User: The target is a 25S rRNA adenine-N(1) methyltransferase from Saccharomycetales yeasts, possibly just one domain of it. Where does this 80-residue minibinder sit on it?

Target: MILQQDFMKRDLPKSDKEKYNLISCSLVLNFVPSHEERGQMLKRITQFLKKPVASIDKSQQLRLLSSLFLVLPLPCVTNSRYLDKEHLQKIMKSLGFTQTFYHEAKKVAYWIFDWDGKIQRNASFTKKELHSGSNRNNFCITL

Starting binder: QKLSKAERLINEYADPIFKMAVIQPAPLTPEEAEEVEKGLRKVYKKKIKKYFKNKEKLSDDDIDEMVEILMKKTEIFVQN

Reply: One binder strand pairs with the target's Leu22 to Ser26, another runs beside the target's Met1 to Leu3, and a helix lies across the target's Phe69, Val108 and Ile112. All structures and outcomes here are computed predictions, unconfirmed by measurement.

User: The binder's Glu35 touches the target's Ala105 and Val108, and its Phe77 touches Gln5, Arg10 and Tyr20. What's the verdict on E35M with F77H?

Reply: Unfavorable: much weaker predicted binding. Met35 keeps only Val108, while His77 trades Gln5 for Leu3 and hydrogen-bonds to the target's Arg10 and Tyr20. Those bonds may not replace a greasy phenyl ring, but either change could be responsible.

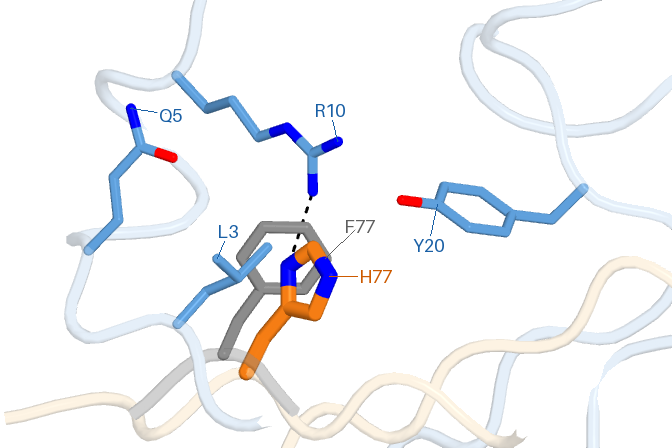
F77H beside the target's Leu3, Gln5, Arg10 and Tyr20, with the old side chain gray, the new one orange and target residues blue. The close-ups each come from a single predicted structure, whose polar contacts are dashed; the text counts only contacts that most of the models share.

User: The binder's loop residue Ile17 only grazes the target's Asn21. Is I17M deleterious?

Reply: Yes, strongly so in the model. Met17 is just as peripheral, and the binder's Lys47 loses its side-chain contacts with the target's Asn21 and Leu22. The local contacts don't explain so large a drop.

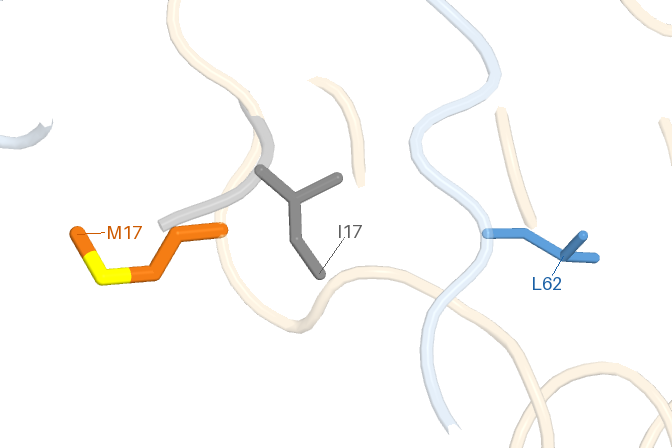
I17M with the target's Leu62.

User: The binder's Lys19 rests against the target's Glu18 and Tyr20 and bonds to Asn21 through the backbone. Is K19S a downgrade from the incumbent, the best design so far?

Reply: Yes, a predicted downgrade. Ser19 adds hydrogen bonds to the target's backbone but no longer reaches Glu18. A long, positive side chain may suit this acidic neighborhood better.

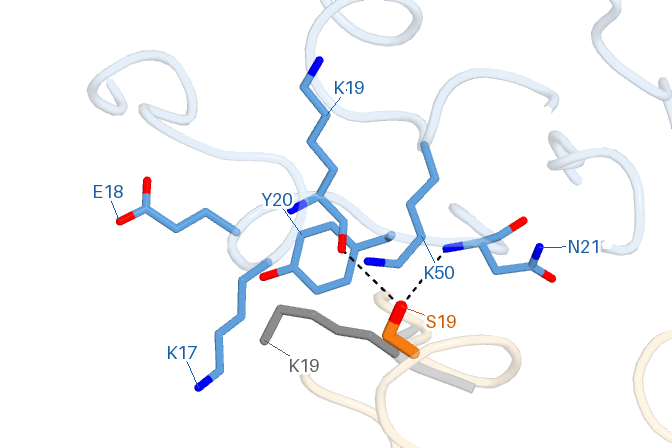
K19S with the target's Lys17 to Asn21 and Lys50.

User: The binder's Ile23 nestles among the target's Phe7, Ile23, Val28 and Ile45, and its Pro25 meets Leu27, Val28 and Phe31. Does I23V with P25L hurt binding?

Reply: Yes, predicted binding suffers badly. Val23 loses the target's Ile23 and Ile45, and Leu25 retains only Phe31. Poorer hydrophobic packing is the likely cause, though the changes can't be judged separately.

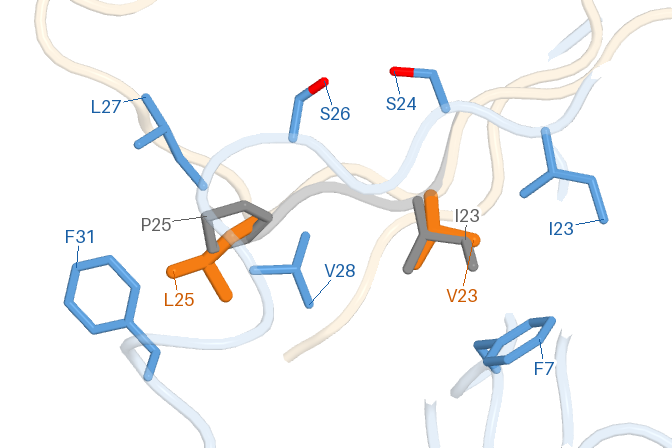
I23V and P25L with the target's Phe7, Ile23, Leu27, Val28 and Phe31.

User: In the binder's helix, Leu40 touches the target's Phe69, while Lys47 touches Leu22 and hydrogen-bonds to Asn21, Ser67 and the Leu65 backbone. Is L40I with K47L an improvement?

Reply: No, a large predicted regression. Ile40 still meets Phe69, but Leu47 merely leans on Leu65. Losing lysine's hydrogen bonds is a plausible cause, although the isoleucine may contribute.

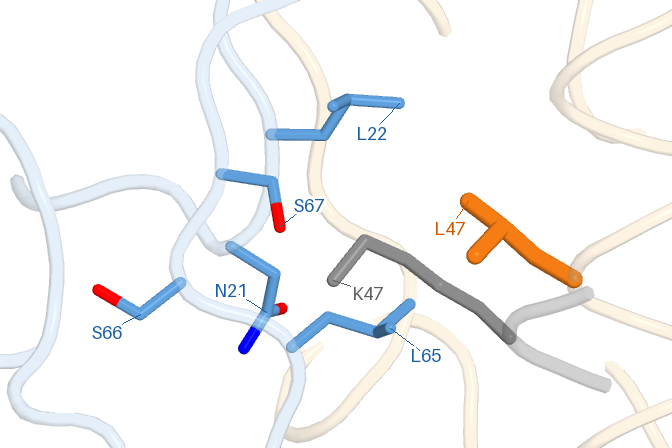
K47L with the target's Asn21, Leu22, Leu65 and Ser67.

User: Take the binder's Leu40 alone, against the target's Phe69. Is the effect of L40R on affinity positive, negative or null?

Reply: Positive in the model, so this variant becomes the incumbent. Arg40 stays on Phe69, and its flat, charged tip might suit the aromatic ring. The binder's residues 15 to 17 also gain hydrogen bonds to the target's Lys50 and Asn21, but those appeared in the previous variant too, so they can't be the whole explanation.

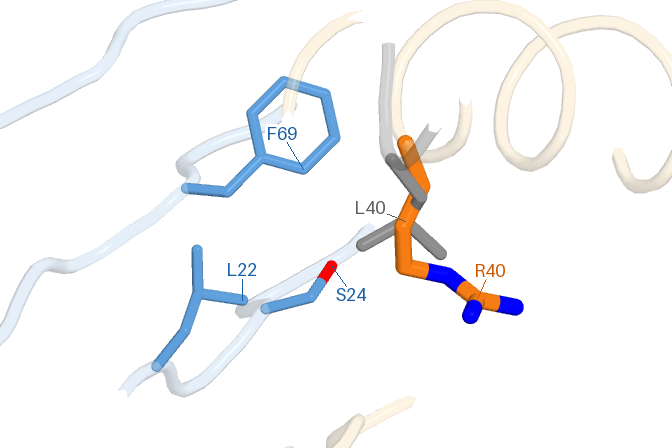
L40R with the target's Leu22, Ser24 and Phe69.

User: With the binder's Arg40 now on the target's Phe69, what's the verdict on R40K?

Reply: Unfavorable: far weaker predicted binding. Lys40 also touches Phe69, but the binder's Asp15 and Pro16 lose their bonds to the target's Lys50. Positive charge alone seems insufficient, so arginine's shape or reach may matter.

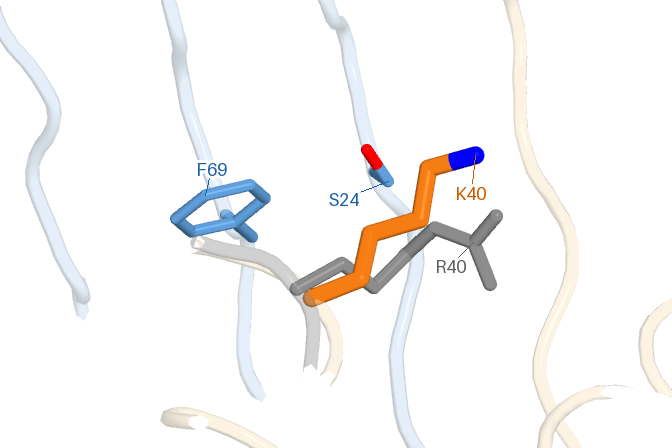
R40K with the target's Ser24 and Phe69.

User: The binder's Asp15 has a backbone hydrogen bond to the target's Lys50, and its Gln79 bonds to Asp6 and the Phe7 backbone while touching Val28. Is D15Y with Q79R deleterious?

Reply: Yes, the predicted loss is large. Tyr15 lies against the target's Lys17 instead, and Arg79 scarcely reaches Asp6. Both give up hydrogen bonds, so either could be costly.

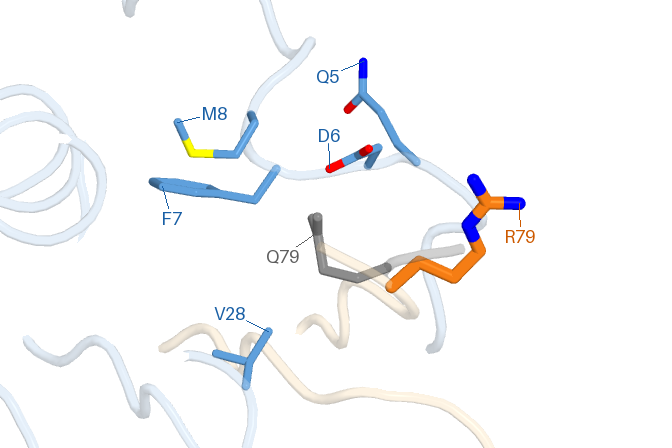
Q79R with the target's Gln5 to Met8 and Val28.

User: The binder's Glu35 now bonds to the target's Tyr110 through both side chain and backbone, and its Lys53 just brushes Arg63. Is E35L with K53L a downgrade?

Reply: No, a predicted upgrade, and both changes carry forward. Leu35 keeps the backbone bond, and Leu53 remains marginal. Removing a charge beside the target's Val108, or one near its positive Arg63, might help, but the contacts don't settle which.

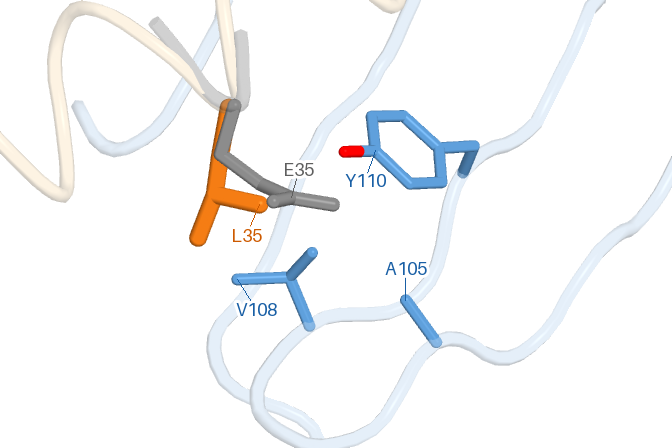
E35L with the target's Ala105, Val108 and Tyr110.

User: The binder's Lys19 touches the target's Tyr20 and pairs with the Asn21 and Leu22 backbone, while its Ile23 still sits among Phe7, Ile23, Val28 and Ile45. Does K19N with I23V hurt?

Reply: Yes, predicted binding suffers. Asn19 keeps its contacts and adds a bond to the target's Lys19 backbone, but Val23 again loses the target's Ile23 and Ile45. Valine may underfill the pocket, though shortening position 19 has also cost something on its own.

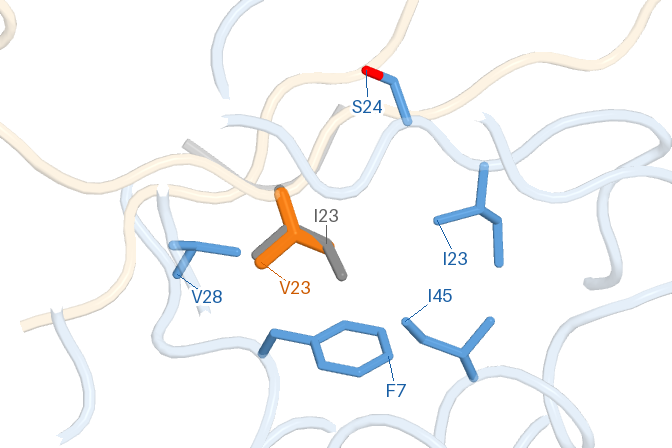
I23V with the target's Phe7, Ile23, Val28 and Ile45.

User: The binder's loop residue Leu28 touches the target's Leu27. Is L28Y an improvement?

Reply: No, predicted binding is about the same, and the incumbent stays. Tyr28 gives up that contact for a hydrogen bond to the target's Ser26 backbone, apparently an even trade.

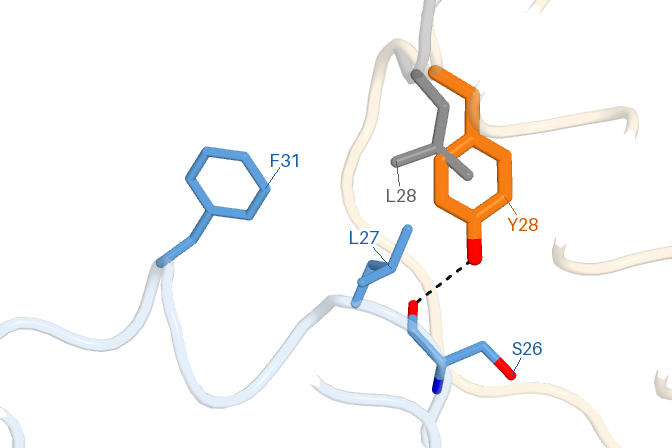
L28Y with the target's Ser26, Leu27 and Phe31.

User: The binder's Glu31 forms a salt bridge with the target's Lys107, and its Ile76 touches Ile2 while pairing with the Met1 and Leu3 backbone. Is the effect of E31K with I76V positive, negative or null?

Reply: Essentially null in the model, so neither is kept. Lys31 has no lasting contact, and Val76 loses Ile2 but preserves the strand pairing. That suggests the backbone bonds matter more here than either side chain.

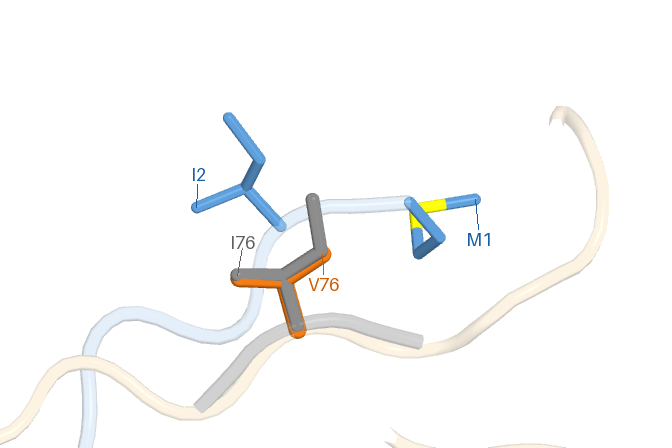
I76V with the target's Met1 and Ile2.

User: The binder's Tyr51 lies on the target's Leu64, and its Gln79 bonds to Asp6 and touches Val28 and Met41. What's the verdict on Y51D with Q79E?

Reply: Unfavorable: weaker predicted binding. Asp51 shifts to the target's Leu65, and Glu79 keeps its packing but brings a negative charge close to Asp6. That repulsion, the lost aromatic ring, or both could be responsible.

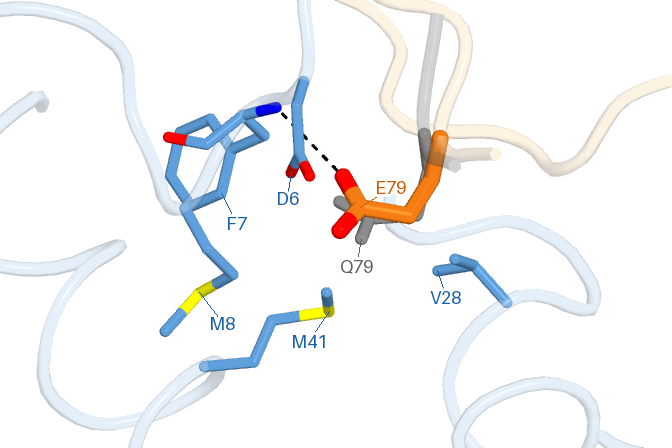
Q79E with the target's Asp6, Phe7, Val28 and Met41.

User: The binder's strand residue Met20 rests on the target's Leu22, while its Lys73 has no stable contact. Is M20K with K73R deleterious?

Reply: Yes, severely so in the prediction. Lys20 still meets Leu22 and Arg73 stays unengaged, but the binder's residues 15 to 17 lose bonds to the target's Lys50 and Asn21. A charge against hydrophobic Leu22 is the likelier culprit, though it isn't tested alone.

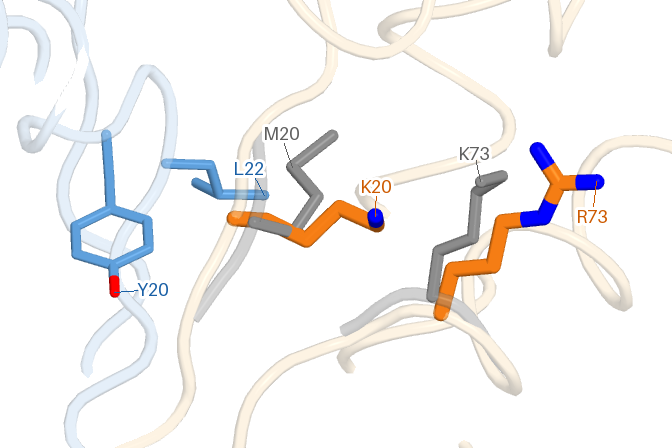
M20K and K73R with the target's Tyr20 and Leu22.

User: Again the binder's Tyr51 is on the target's Leu64, and its Gln79 is by Asp6, Val28 and Met41. Is Y51F with Q79H a downgrade?

Reply: No, a predicted lateral move, leaving the incumbent in place. Phe51 keeps Leu64, and His79 exchanges the Asp6 bond for contact with the target's Val32. The tyrosine hydroxyl seems dispensable, and extra packing may offset the lost bond.

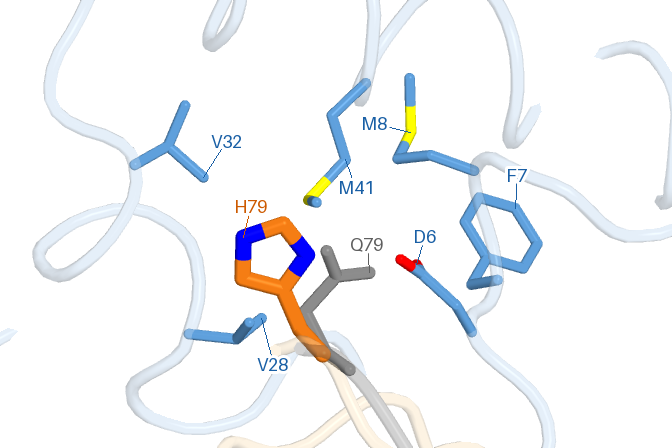
Q79H with the target's Asp6, Val28, Val32 and Met41.

User: The binder's Asp15 and Leu35 make backbone hydrogen bonds to the target's Lys50 and Tyr110, respectively. Does D15N with L35V hurt?

Reply: Yes, predicted binding suffers. Val35 keeps its bond and adds packing against Tyr110, but Asn15 only skims the target's Lys17 and Lys50. Aspartate's charge may help hold the loop near those lysines, though valine, which suits helices less well, could share the blame.

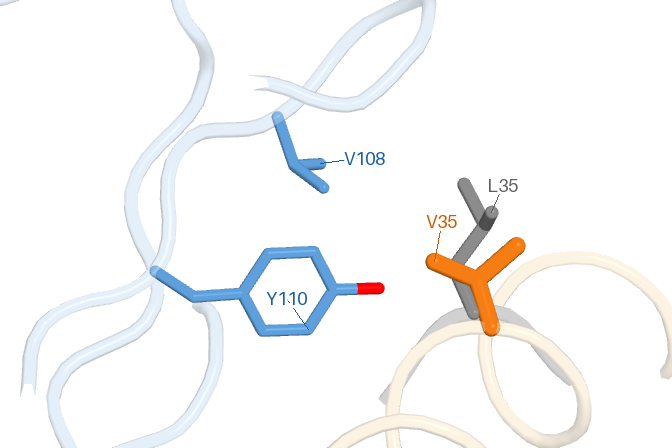
L35V with the target's Val108 and Tyr110.

User: Which design comes out best overall?

Reply: The one carrying E35L, L40R and K53L. It is predicted to bind far better than the start, and its modelled interface is confident.

Final binder: QKLSKAERLINEYADPIFKMAVIQPAPLTPEEAELVEKGRRKVYKKKIKKYFLNKEKLSDDDIDEMVEILMKKTEIFVQN

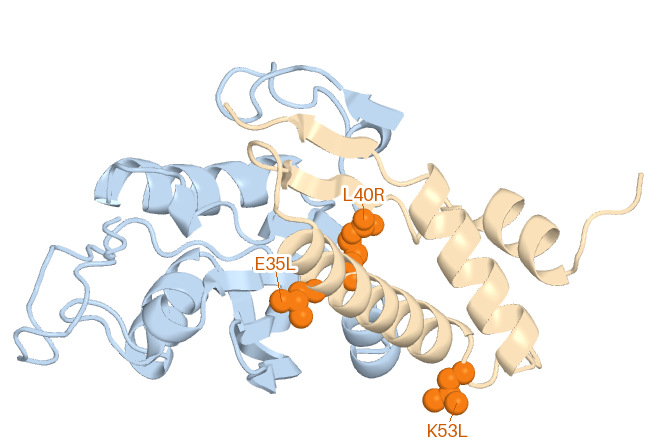
The final complex, with the target pale blue, the binder pale orange and side chains that differ from the start as orange spheres.

User: What does this target want from a binder?

Reply: The predictions favor backbone pairing along both target strands, through the binder's residues 19 to 23 and 74 to 76, supported by hydrophobic side chains. That means Met20 on the target's Leu22, Ile23 filling the pocket by Phe7 and Ile45, Pro25 against Leu27 and Phe31, and Phe77 beside Tyr20. On the binder's helix, they favor arginine at 40 over the target's Phe69, a hydrogen-bonding lysine at 47 near Ser67, and an aromatic ring at 51 on Leu64. Leucines at binder positions 35 and 53 are favored as a pair, and the loop fares best with Asp15, Ile17 and Lys19. Positions 28, 31 and 76 appear more tolerant.

The clearest things to avoid, from single changes, are methionine at 17, serine at 19 and lysine at 40. Combined changes also argue, less firmly, against valine at 23, leucine at 47, losing the acid at 15, and placing a charge at 20, 51 or 79.